Engineer: A helical arginine stands out at this site, facing aspartates on the light chain of an antibody Fv. The target is a MarR family winged helix-turn-helix transcriptional regulator from Nocardia.

The target sequence is: MPLTETQVKVLAALAGLLPTEALTVQQLSSRTGFAASTVRAILGSHSYDGFASGSRRRPVVWRITARGRSLLCAPGYRDFLPYQVTTTNGAKR

The starting Fv is: VH: QVQLVQSGAEVKKPGASVKVSCKAFGYTSRFDQIHWVRQAPGQGLEWVGWILPDKGKTNYAQKFQGRVTMTRDTSISTAYMELSRLRSDDTAVYYCARLQDGDIDDDIWGQGTMVTVSS VL: DIQMTQSPSSVSASVGDRVTIACRASESIDKDLNWYQQRPGKAPQLLIYAASNLESGVPSRFSGSGSGTDFTLTINSLQPEDFATYYCQQYDSPPYTFGGGTKLEIK

This is the structural model for those sequences.
Amino acid sequence: MPLTETQVKVLAALAGLLPTEALTVQQLSSRTGFAASTVRAILGSHSYDGFASGSRRRPVVWRITARGRSLLCAPGYRDFLPYQVTTTNGAKR
Amino acid sequence: QVQLVQSGAEVKKPGASVKVSCKAFGYTSRFDQIHWVRQAPGQGLEWVGWILPDKGKTNYAQKFQGRVTMTRDTSISTAYMELSRLRSDDTAVYYCARLQDGDIDDDIWGQGTMVTVSS
Amino acid sequence: DIQMTQSPSSVSASVGDRVTIACRASESIDKDLNWYQQRPGKAPQLLIYAASNLESGVPSRFSGSGSGTDFTLTINSLQPEDFATYYCQQYDSPPYTFGGGTKLEIK
Repeated sequence: MPLTETQVKVLAALAGLLPTEALTVQQLSSRTGFAASTVRAILGSHSYDGFASGSRRRPVVWRITARGRSLLCAPGYRDFLPYQVTTTNGAKR
Repeated sequence: QVQLVQSGAEVKKPGASVKVSCKAFGYTSRFDQIHWVRQAPGQGLEWVGWILPDKGKTNYAQKFQGRVTMTRDTSISTAYMELSRLRSDDTAVYYCARLQDGDIDDDIWGQGTMVTVSS
Repeated sequence: DIQMTQSPSSVSASVGDRVTIACRASESIDKDLNWYQQRPGKAPQLLIYAASNLESGVPSRFSGSGSGTDFTLTINSLQPEDFATYYCQQYDSPPYTFGGGTKLEIK
């Protein structure tokens, strides 16, 4: 099943992090503009599919996986890559 | 152990502006929202808005839209809230806070800044 | 905007009583609800996050329940230090509105 735009946007927000960085649900909510409950549901789906991983301890933080990064490199998703998001979205915002 | 320390009390006349500072000590993430919450004397808590330090993205409650500006200076770990065109009903204690989001251990509030608006 | 309705607005109770405070959201907020205690002259202090989880250092006599739109805070054996005002707050989507508060008075 192809991912929805909302699902890709949450995953791409994780892809823009440095390797030592991770985000909580609320931090993702504020960055993406989606409600925290929506972000939580999306992260559950990405975790099931192996695209993202949440930590087991508090603070509960999320990271993209290697499989998730490979997904974003595919045609149709490459426009959400962090370098394009930073360059293009910075100009719009 | 993060600590938020706010600037001191202010007395202002109607029509003036006030700018309250909130300095973080200890570690804070550039992704942590800094919230502003106010409380008029004898009244309930009222959410004003938040700022994200990394890009300066803000979200304001509709009541304050057009009168509030939140900024930050990441080099000194300080957030600011400026409220313009002050009215007497803006008299309140203004708090900055890092609010619990279900995933972190620490709910952290500044000590509050009393802003009094009187003619 | 999500409206948060708290009831009752005040309650009088005795030490040792069980007190229940209700909070209703105008639309589903899942479990994204905090409960705060505020003593006079002090900043609010978090009691419960995610509707039911105790914040560190909070006595076990406090408990929270609910999901969706209907939430409760329960104090199972009221102590003199529990005299305060209690607020719920949603954090599912901005504005992160507070309830109107419940003032707990000890008889």

Analyst: That arginine is R40. Target residues carry no prefix, while H: and L: mark the binder's heavy and light chains, each numbered sequentially. All structures and binding effects here are predicted, not measured. Each trial is compared with the parent, the best design so far.

Engineer: Classify L:D92N as affinity-enhancing, affinity-reducing or neutral.

Analyst: Affinity-enhancing, as predicted, so it joins the parent. In CDR-L3, the asparagine keeps the aspartate's hydrogen bonds to S37 and the A36 backbone, but drops the one to the S37 backbone. A neutral amide may suit this helical spot better than a charge, though the contacts alone don't explain the gain.

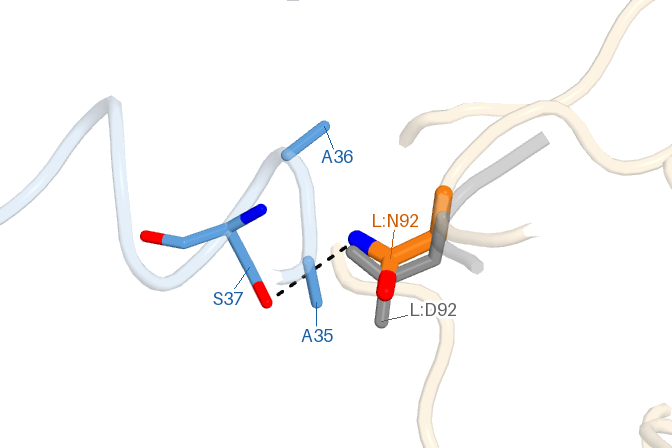
L:D92N beside A35, A36 and S37, with the old side chain gray, the new one orange and target residues blue. Dashes in these pictures mark polar contacts in a single prediction; a bond that most other predictions lack is treated as absent in the text.

Engineer: How does L:D32W change affinity?

Analyst: It probably lowers it sharply, by the predictions. This CDR-L1 aspartate forms a salt bridge with R40. Tryptophan removes the charge and adds bulk, and the variant cannot be placed reliably on the target.

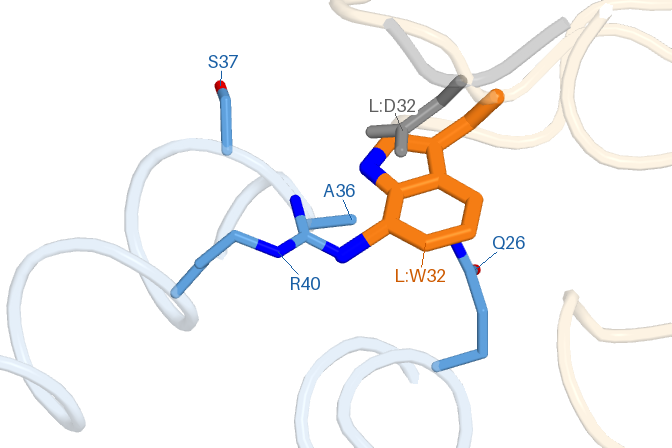
L:D32W with Q26, A36, S37 and R40.

Engineer: Does H:H35S+H:L52S push affinity up or down?

Analyst: Far down, as modelled, with no dependable binding arrangement. In the parent, H:H35 in CDR-H1 only grazes Q26, while H:L52 in CDR-H2 rests against S30. Small serines may leave that helix poorly supported, but this trial cannot apportion the loss.

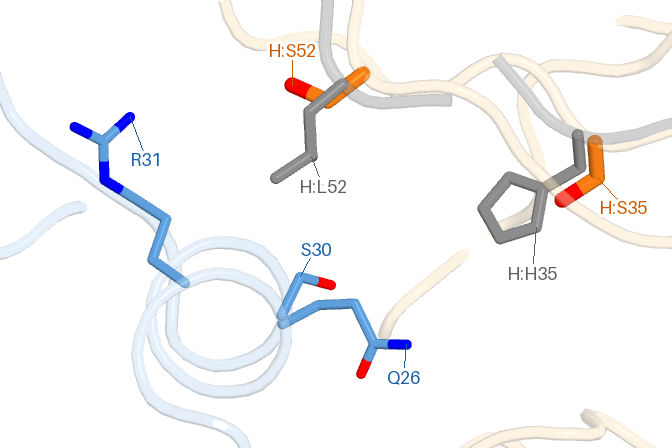
H:H35S+H:L52S with Q26, S30 and R31.

Engineer: How would you classify L:Y96N?

Analyst: Predicted to be affinity-reducing. The CDR-L3 tyrosine lies against Q26, whereas asparagine makes no lasting target contact, presumably for lack of reach. The hydrogen bond from H:Q33 to Q26 also goes.

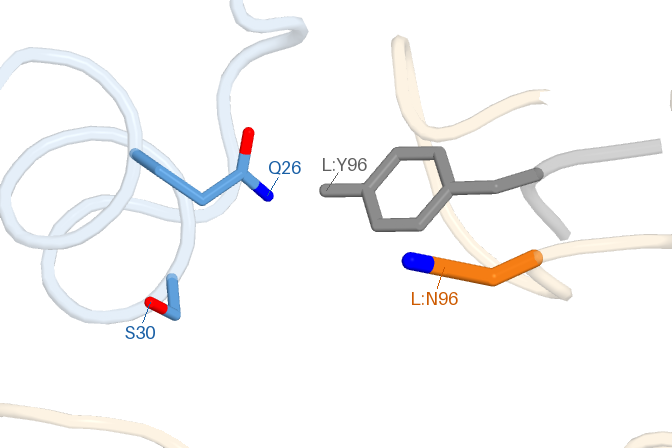
L:Y96N with Q26 and S30.

Engineer: What does H:G102Y+L:S93T do to affinity?

Analyst: It is expected to lower it. In CDR-H3, tyrosine merely brushes R58, as glycine does, and in CDR-L3, threonine sits more loosely against A35 than serine. H:D103 also loses its backbone pairing with V60. Either mutation could be shifting its loop.

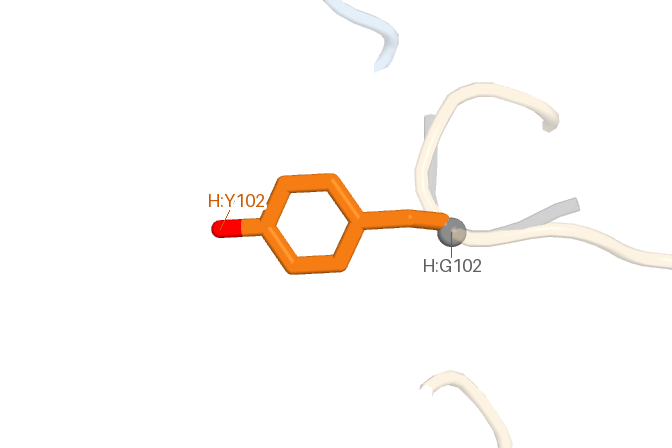
H:G102Y, with no target residue near enough to draw.

Engineer: Up or down for H:D103E?

Analyst: Down, in the predictions. The CDR-H3 aspartate nestles against T24 and V60 and hydrogen-bonds to the backbones of V25 and V60. Glutamate retains only the T24 contact. With the charge unchanged, the extra length is the likely problem.

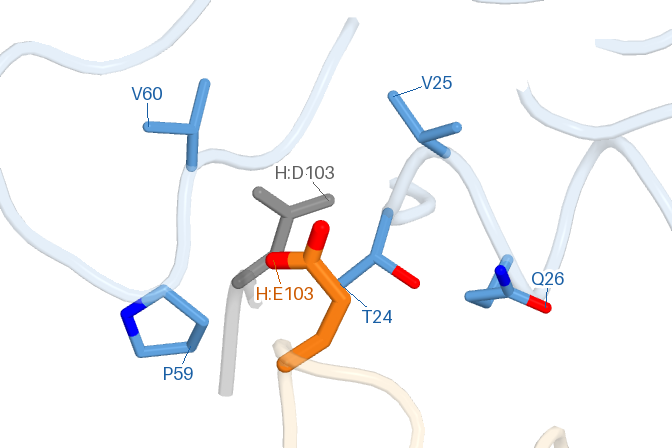
H:D103E with T24, V25, Q26, P59 and V60.

Engineer: Is H:F31D enhancing, reducing or neutral?

Analyst: Strongly affinity-reducing, as computed, and no convincing complex emerges. The CDR-H1 phenylalanine covers L17, E21, L23, Q27 and R31. Aspartate takes away the ring and would put a negative charge near the leucines and E21, probably a poor match on both counts.

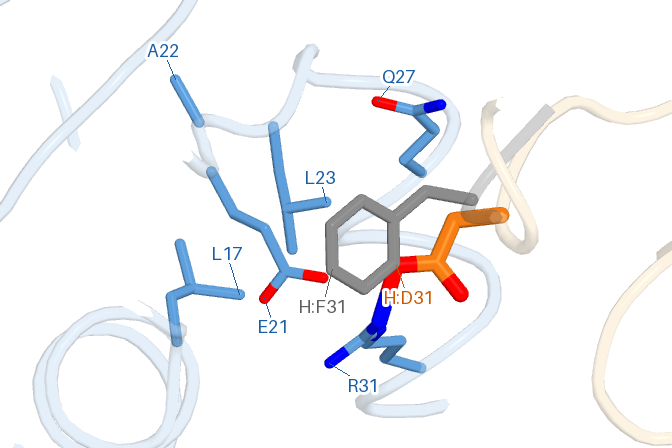
H:F31D with L17, E21, L23, Q27 and R31.

Engineer: How does L:D32K change affinity?

Analyst: Predicted affinity falls steeply, and the Fv finds no reliable position. Lysine replaces the salt bridge partner of R40 with a like charge. Together with the tryptophan result, this suggests that the position needs its acid.

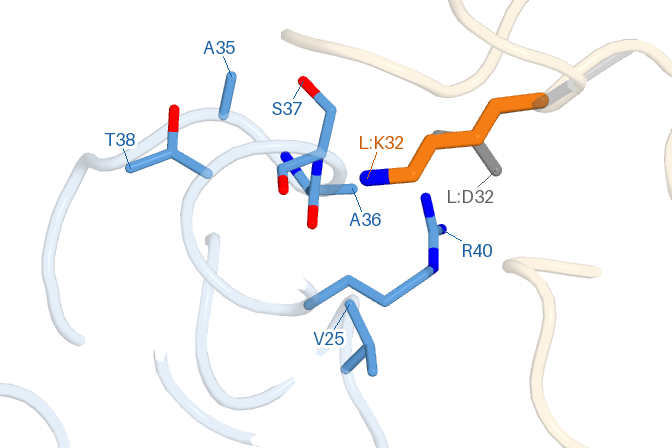
L:D32K laid onto the parent's pose, with V25, A36, S37 and R40.

Engineer: Which way does H:Q33H move affinity?

Analyst: Down, as modelled. This CDR-H1 glutamine hydrogen-bonds to Q26 and S30. Histidine keeps the S30 bond but trades the other for packing against Q26 and Q27. Its broad ring may fit less comfortably beside the helix.

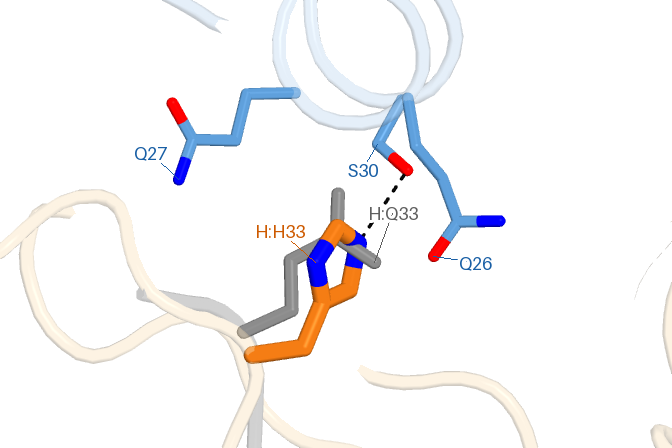
H:Q33H with Q26, Q27 and S30.

Engineer: Classify H:L52M+L:N92R.

Analyst: Strongly affinity-reducing by prediction, without a trustworthy complex to inspect. Methionine changes the shape presented to S30, and arginine puts a long, charged side chain where asparagine bonds to S37, not far from R40. Either could be responsible.

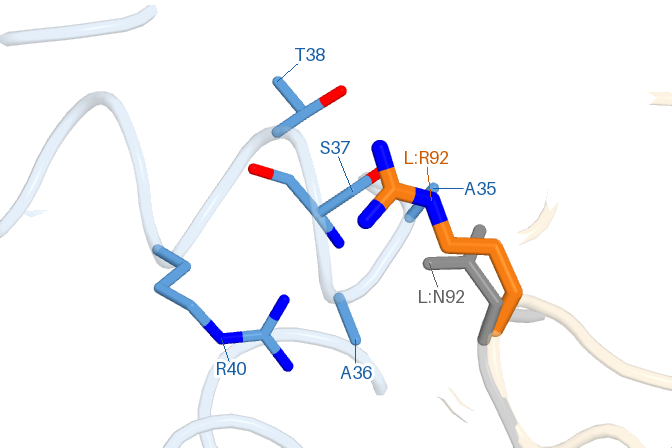
L:N92R laid onto the parent's pose, with A35, A36, S37, T38 and R40.

Engineer: How does H:R30K+H:Q33P change affinity?

Analyst: It probably raises it, by the predictions, and both mutations enter the parent. In CDR-H1, lysine preserves the arginine's salt bridge to E21 on a target loop. Proline gives up the glutamine's hydrogen bonds and only skims S30, while new bonds link H:D32 to Q27 and the L:Y91 backbone to Q26. Some others are lost. Proline may stiffen the binder's loop usefully, but neither mutation can be credited alone.

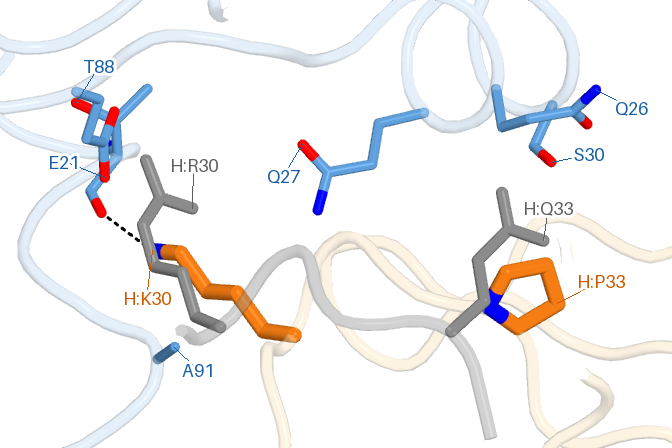
H:R30K+H:Q33P with E21, Q26, Q27 and S30.

Engineer: Does L:P95S push affinity up or down?

Analyst: Up, as computed, and it is carried forward. Neither residue makes a stable target contact from this CDR-L3 position. However, neighboring L:P94 now settles against G33 and F34, while L:S93 leaves A35 and L:Y91 loses its bond to Q26. Serine plausibly lets CDR-L3 reshape to meet the target's loop.

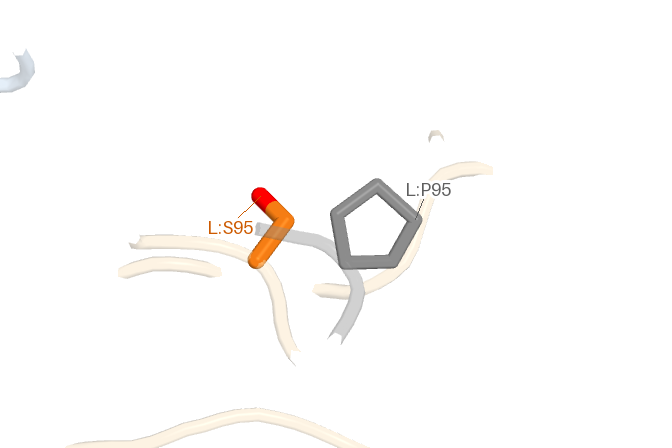
L:P95S, with no target residue near enough to draw.

Engineer: Which class does H:L52S fall into on its own?

Analyst: Strongly affinity-reducing, in the predictions. Leucine leans on S30, and serine has no consistent contact, so nonpolar bulk seems important here. This mutation could account for the earlier loss alongside H:H35S, although the parent differs.

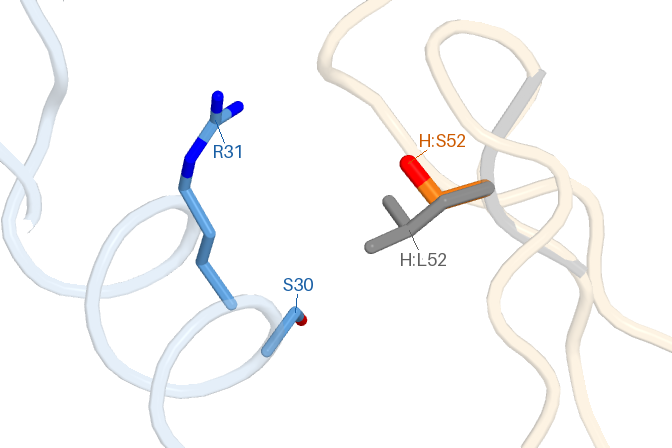
H:L52S with S30 and R31.

Engineer: What does H:F31H+H:W50S do to affinity?

Analyst: It is predicted to lower it. Histidine keeps the phenylalanine's contacts with E21, L23 and Q27 and adds a hydrogen bond to E21. In CDR-H2, serine loses the tryptophan's contact with S30, and H:K57 stops bonding to the S30 and R31 backbones. That points toward H:W50S, but the mutations aren't separated.

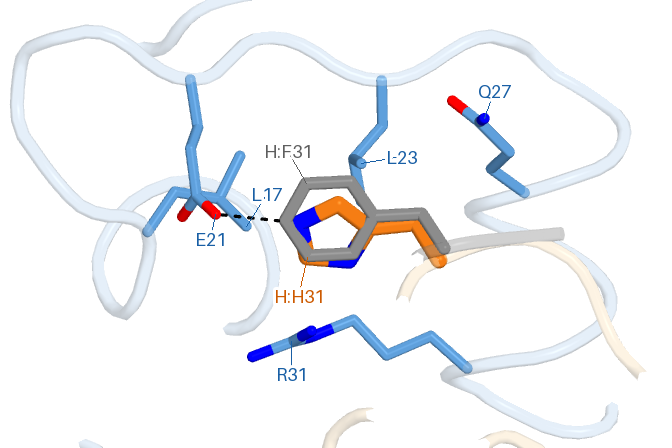
H:F31H with L17, E21, L23, Q27 and R31.

Engineer: Up or down for L:P94L?

Analyst: Far down, as modelled. Proline sits against G33 and F34, whereas leucine meets S29 and G33, and L:N92 loses its hydrogen bond to S37. The compact, rigid proline may hold CDR-L3 in register.

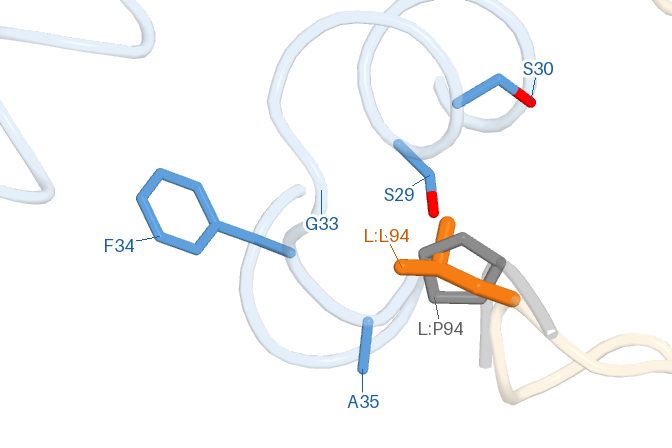
L:P94L with S29, S30, G33, F34 and A35.

Engineer: Classify H:D103S+L:N92Y.

Analyst: Predicted to be strongly affinity-reducing, with no credible docked arrangement. In this parent, H:D103 hydrogen-bonds to T24 and L:N92 to A36 and S37. Serine may be too short or tyrosine too large, and their effects can't be untangled.

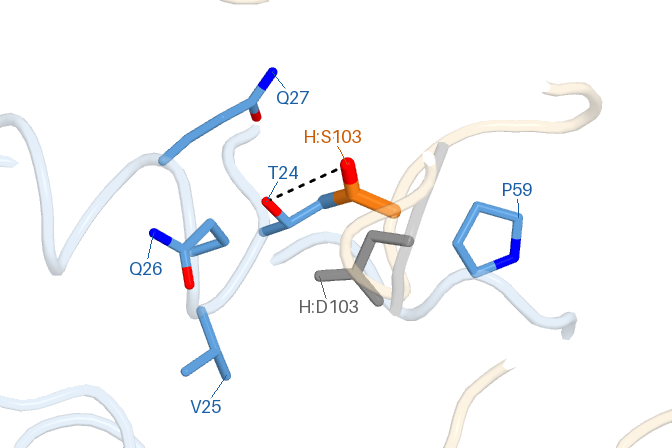
H:D103S with T24, V25, Q26, Q27 and P59.

Engineer: How does H:D103T+L:N92I change affinity?

Analyst: Expected affinity drops greatly, and again the placement is uncertain. Threonine removes the carboxylate beside T24, and isoleucine has no side-chain hydrogen bond to offer S37. Either loss might matter.

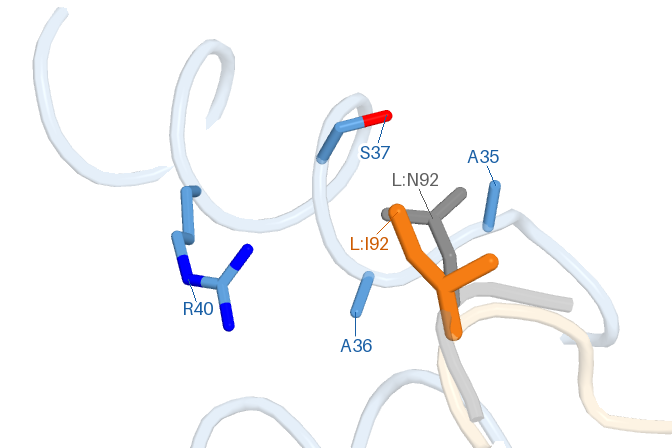
L:N92I with A35, A36, S37 and R40.

Engineer: Which design ranks highest overall?

Analyst: The one carrying H:R30K+H:Q33P+L:D92N+L:P95S. It is predicted to bind far better than the start, and its interface is modelled with confidence.

Its sequence is: VH: QVQLVQSGAEVKKPGASVKVSCKAFGYTSKFDPIHWVRQAPGQGLEWVGWILPDKGKTNYAQKFQGRVTMTRDTSISTAYMELSRLRSDDTAVYYCARLQDGDIDDDIWGQGTMVTVSS VL: DIQMTQSPSSVSASVGDRVTIACRASESIDKDLNWYQQRPGKAPQLLIYAASNLESGVPSRFSGSGSGTDFTLTINSLQPEDFATYYCQQYNSPSYTFGGGTKLEIK

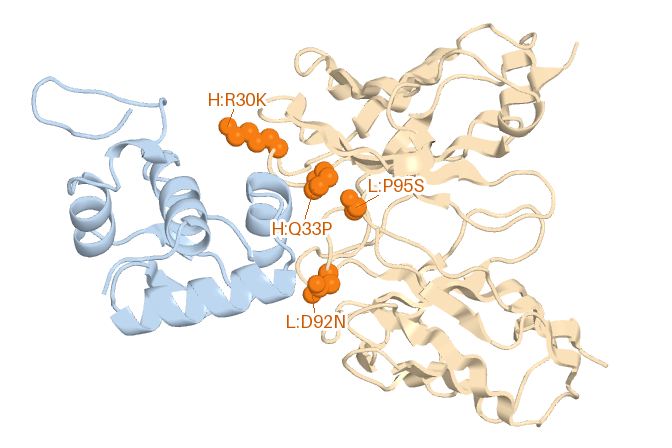
The whole final complex, with the target pale blue, the binder pale orange and side chains that differ from the start as orange spheres.

Engineer: What does this target want from a binder?

Analyst: The predictions favor acids facing R40, at L:D30 and, on direct evidence, L:D32. Around the helix bearing Q26, Q27 and S30, they favor aromatic or nonpolar bulk at H:F31, H:L52, L:Y96 and probably H:W50. Near the target's loops, they prefer a short acid at H:D103 by T24 and retain a positive charge at H:K30 opposite E21, with H:P33 favored as part of the same pair of mutations. In CDR-L3, they favor the small neutral amide of L:N92 at A36 and S37, and L:P94 against G33 and F34 with the more flexible L:S95 next door.

They disfavor a bulky or positive replacement for L:D32, an acid in place of H:F31, small polar substitutes for the side chains flanking Q26 and S30, and larger residues in place of H:D103 or L:P94.